A binder for this site on protein-glutamate methylesterase from Bacteroidota had a mixed surface to cover. Helices bearing aromatic and methionine side chains lay beside a glycine-rich loop and scattered charges, and burying the oily groups risked stripping water from their polar neighbours. The structures and changes in binding described here were all predicted, and none was measured.

The target sequence: MLSSNKKYHQLVVIGASAGGINAVKQVLSRIPMDFNAPIVIAQHMNSFMNMFFIDYLNTYTSLKVKEANHMELLLPRRVYYIPPNYHGLVEKGRLILNADAKVNYSRPSIDVLFESVALEENENAIGVILSGANSDGAYGMKLIKQYGGSTIIQNPKSAEFSVMPSASVMAIKPDHILDLQDIGAHLLKATSL

The starting design, a 63-residue minibinder: MTEKERREREHSRRLLKRLIKAIKQELKELRAKGEPEEYIKQVEIYLREFEKMLEKTEKELKQ

The start had no reliable modelled placement on the target, and served as the first running best. Below, residues belong to the binder unless identified as the target's.

The first variant combined R18E in helix 1 with E49G in helix 2, neither position having defined contacts yet. The pair was expected to hurt and was dropped. With the placement still uncertain, no contacts could explain why.

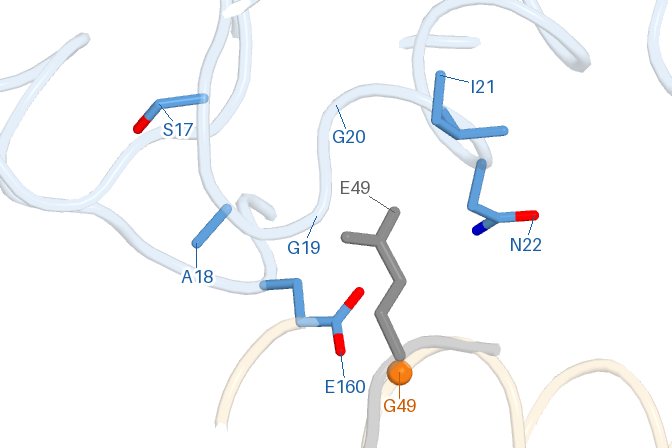
E49G is shown by target residues S17 to N22 and E160, with the old side chain gray, the new residue orange and the target's residues blue. Here and below, any dashes link polar atoms that lie close in one sampled model; the description keeps to bonds found in a majority of the models.

Y46A/K56E changed two helix 2 residues that also lacked assignable partners. It was expected to help and became the running best. The binder now took a defined position, with E56 forming a salt bridge to the target's K25, and A46 grazing target I21 and F48. Charge pairing, removal of a bulky ring, or both may have let it settle.

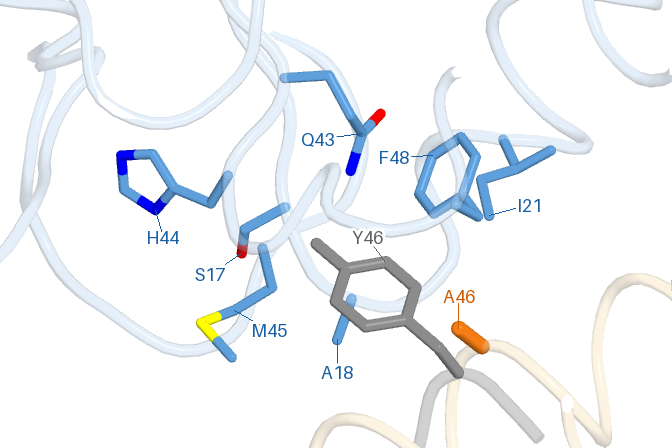
Y46A is shown with target residues including I21, H44, M45 and F48.

In R18Y/R48N, the first arginine had rested on the target's F52, while the second had no lasting partner. These substitutions were expected to hurt and were discarded. The placement became uncertain again, leaving the cause unresolved.

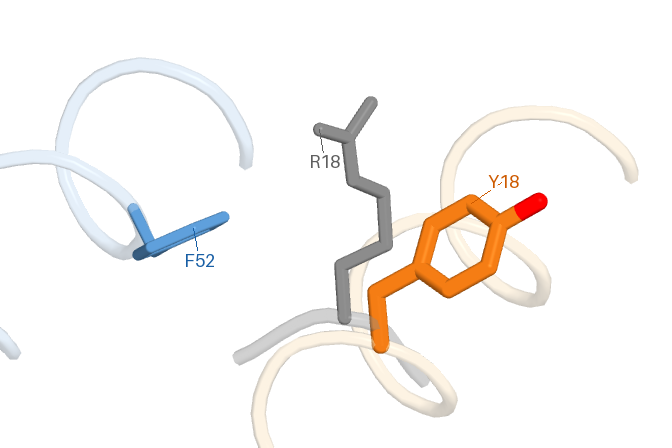
R18Y is shown beside the target's F52.

L15I/M53L replaced a helix 1 leucine lying against target F52 and D55, and a helix 2 methionine against target I21, N22 and Y56. Expected to help, both were carried forward. I15 added target Y56 to its partners, and L53 lay on target K25 and Y56. Elsewhere, H11 reached target T59 and V43 reached target M49, suggesting that the reshaped hydrophobic side chains seated both helices better.

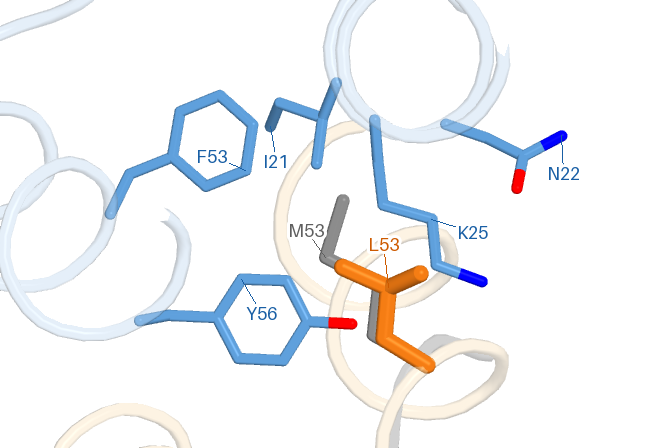
M53L is shown among target residues I21, N22, K25, F53 and Y56.

S12I removed a helix 1 serine that touched the target's Y56 and hydrogen-bonded to its T59. This was expected to hurt greatly, so serine stayed. Isoleucine touched both partners without the hydrogen bond, but H11 lost target T59, and I15 lost target D55 and Y56. The larger side chain probably propped the helix away from the surface.

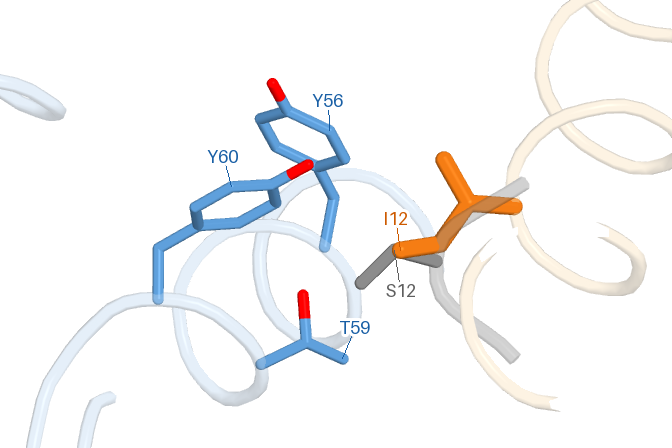
S12I is shown with target residues Y56, T59 and Y60.

H11R/K17Q altered helix 1, where H11 leaned on target T59 and K17 made no consistent contact. The pair was expected to help and joined the running best. R11 still touched target T59 and Q17 remained free, so the contacts did not explain the gain.

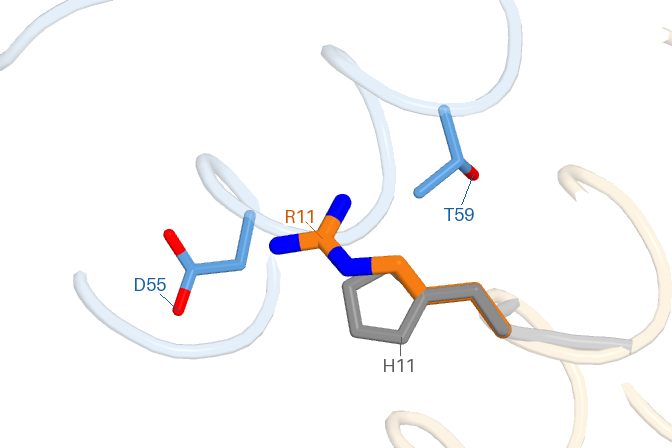
H11R is shown near target residues D55 and T59.

S12A returned to the serine that met target Y56 and hydrogen-bonded to target T59. Alanine was expected to help and was kept. It nestled against both residues despite having no hydroxyl. Since isoleucine had sacrificed the same bond, size seemed to be what separated them, perhaps aided by alanine's preference for helices.

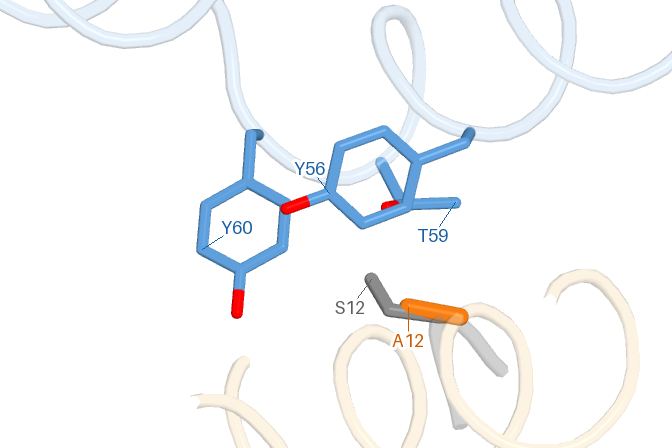
S12A is shown with target residues Y56, T59 and Y60.

R18N/E49P replaced the arginine on target F52 and a glutamate that hydrogen-bonded to the target's backbone from G19 to N22, close to the like charge of target E160. The variant was expected to hurt badly and was set aside. N18 only brushed target F52, and P49 touched target I21 without those bonds. Contacts from I45, K52 and E60 to the target's F161, E160 and Y60, respectively, also vanished. A carboxylate suits the exposed backbone amides at the start of a target helix, whereas proline probably removed that anchor and distorted its own helix, although its effect was not isolated.

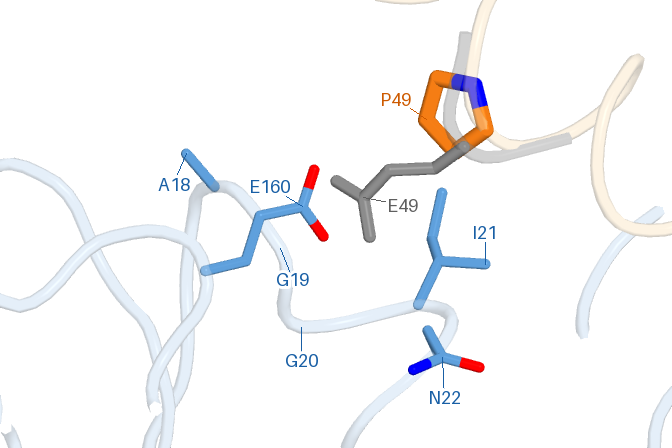
E49P is shown beside target residues A18 to N22 and E160.

L16W/L19M exchanged two helix 1 leucines, the first on target Y56 and the second among target F48, M49 and F52. Together they were expected to hurt severely, and both leucines were retained. No dependable placement remained. Tryptophan may have been too large, or methionine a poorer fit for the hydrophobic patch.

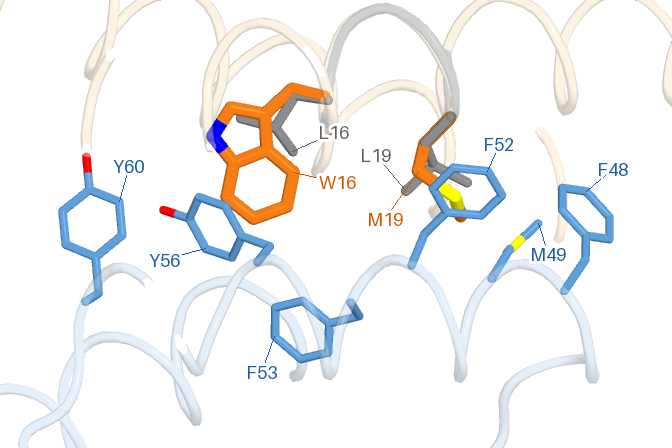
L16W and L19M are overlaid on the earlier design's pose, with target residues including F48, M49, F52 and Y56.

R18F changed only the arginine lying on target F52. It was expected to make little difference, and the running best stood. Phenylalanine kept that contact, while I23 and E26 lost target F48 and K52 lost its salt bridge to target E160. Any benefit from pairing aromatic rings may have been offset by those losses.

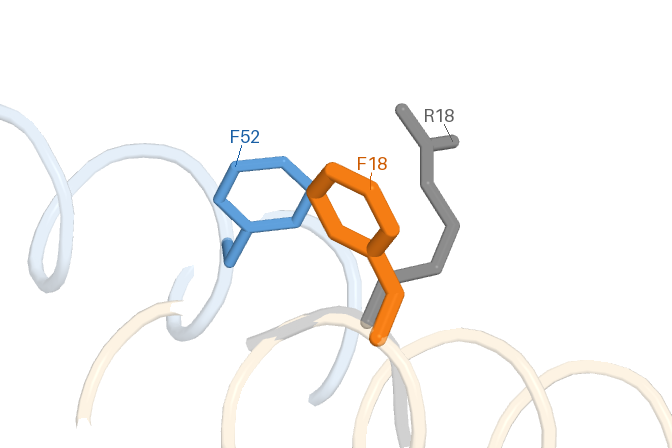
R18F is shown beside the target's F52.

R9N/R11H/L16T/E60V involved both helices. R9 had hydrogen-bonded to the backbone of target T59 and rested on target Y60, R11 touched target T59, L16 touched target Y56, and E60 hydrogen-bonded to target Y60. The combination was expected to hurt greatly and was not adopted. N9 found a hydrogen bond to target Y60 and H11 kept target T59, but T16 scarcely reached target Y56 and V60 had no stable partner. A12 shifted from target T59 to target Y60, I15 lost target F52, and E49 lost its bond to target N22. The new contacts apparently could not repay such widespread losses.

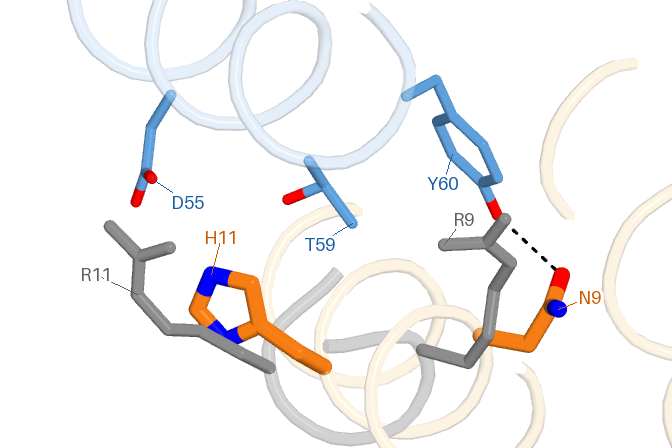
R9N and R11H are shown with target residues D55, T59 and Y60.

L16F/K52P replaced the leucine on target Y56 and the helix 2 lysine paired with target E160. Expected to hurt substantially, it was rejected. The binder could no longer be placed reliably. Proline could have disrupted the helix as well as removing the charge, so the result said little about phenylalanine alone.

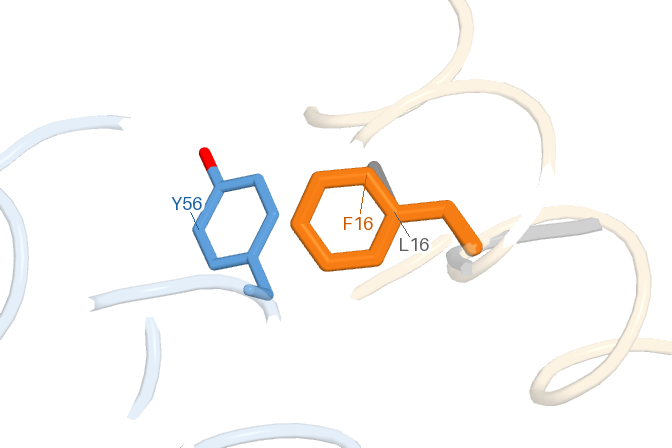
L16F is overlaid on the earlier design's pose beside target Y56.

A12V/L16V/R18K/F50Y changed residues that touched, in order, the target's Y56 and T59, its Y56, its F52, and its I21, M49 and F53. This set was expected to hurt sharply and went no further. The model gave no trustworthy arrangement. Crowding at position 12, valine's poor fit to helices and a tyrosine hydroxyl in an oily patch were all plausible causes.

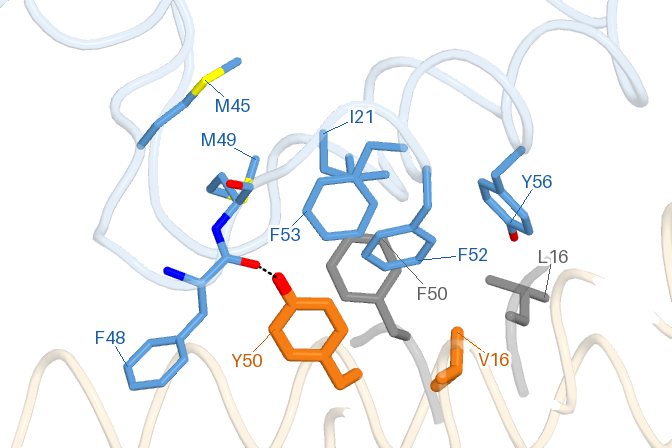
F50Y and L16V are shown with target residues including I21, M49, F53 and Y56.

In E8K/E26Y/Q42F/E55K, helix 1's E8 had grazed target T59, and E26 had hydrogen-bonded to target N46 while resting on target F48. Helix 2's Q42 and E55 had no persistent partners. The variant was expected to help and became the running best. F42 now lay against target H44 and M45, and Y26 kept target F48 without the hydrogen bond. K8 still grazed target T59, K55 stayed free, and L53 lost a contact with target I21. Added aromatic packing was a likely contributor, but could not be separated from the charge reversals.

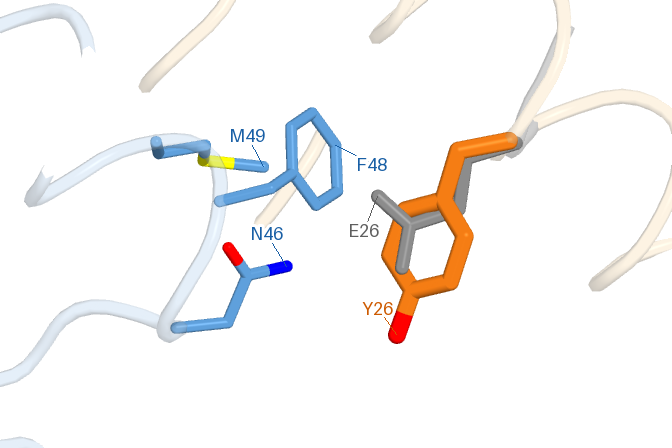
E26Y is shown with target residues N46, F48 and M49.

Y39N/L53Y altered helix 2, where Y39 skimmed target N46 and L53 sat against target K25 and Y56. It was expected to hurt heavily and was abandoned. The placement became unreliable. Position 53 had accommodated methionine and leucine, so a rigid ring may have been too bulky, though Y39N could also have mattered.

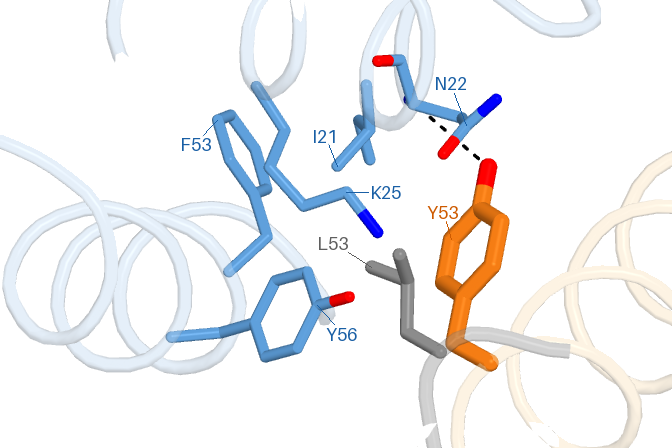
L53Y is shown among target residues I21, N22, K25, F53 and Y56.

R11N/A12Y/L16V/I23F ran along helix 1, replacing residues that met, in order, the target's T59, its Y56 and Y60, its Y56, and its F48 and M49. The substitutions were expected to hurt greatly, and none was kept. No convincing placement survived. Tyrosine at position 12 fitted the earlier pattern of suspected crowding, without ruling out the other changes.

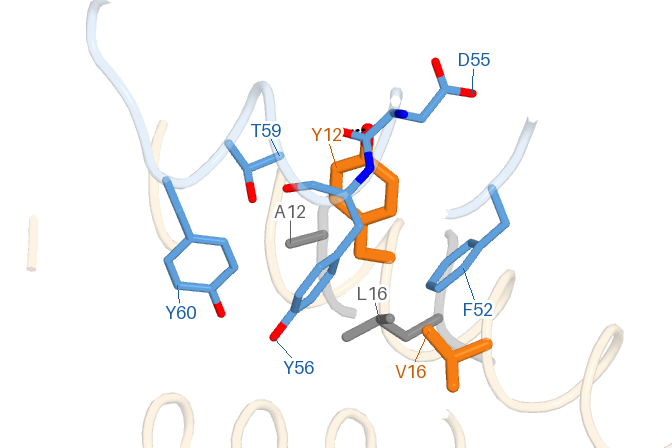
A12Y and L16V are shown with target residues F52, D55, Y56, T59 and Y60.

The overall best design carried E8K/H11R/S12A/L15I/K17Q/E26Y/Q42F/Y46A/M53L/E55K/K56E. Together these were expected to help greatly relative to the start, and the interface was modelled with confidence.

Its sequence: MTEKERRKRERARRILQRLIKAIKQYLKELRAKGEPEEYIKFVEIALREFEKLLKETEKELKQ

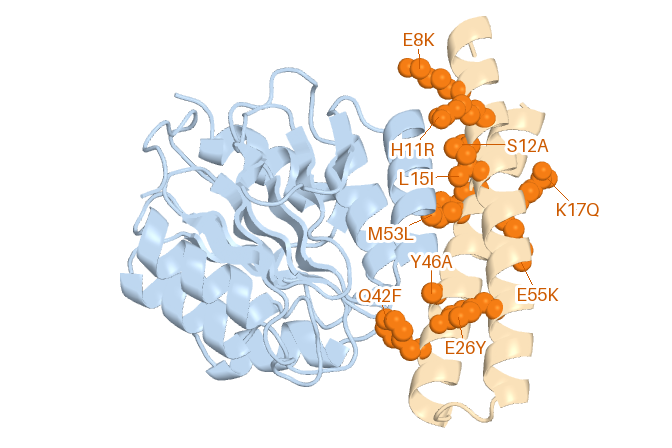
The whole final complex is shown with the target pale blue, the binder pale orange and side chains that differ from the start as orange spheres.

The predictions favored two helices presenting a closely fitted hydrophobic face. On helix 1, aliphatic I15, L16, L19 and I23 covered the target's F48, M49, F52 and Y56, with A22 and aromatic Y26 also on target F48. The clearest individual preference was for a small residue at position 12, where alanine outdid both serine and isoleucine. Position 18 accepted arginine or phenylalanine. On helix 2, F50 met the target's I21, M49 and F53, L53 met its Y56, F42 its H44 and M45, and I45 its F161, while position 46 stayed small.

Around that face, the favored design placed matched polar groups: the E49 carboxylate on the target's backbone at G19, I21 and N22, acidic E56 opposite target K25, R9 on the backbone of target T59, and T57 and E60 bonded to target Y60. The predictions argued against bulk at position 12. Less certainly, because those substitutions came in groups, they also argued against replacing L16 or E49, putting tyrosine at position 50 or 53, and introducing proline into helix 2.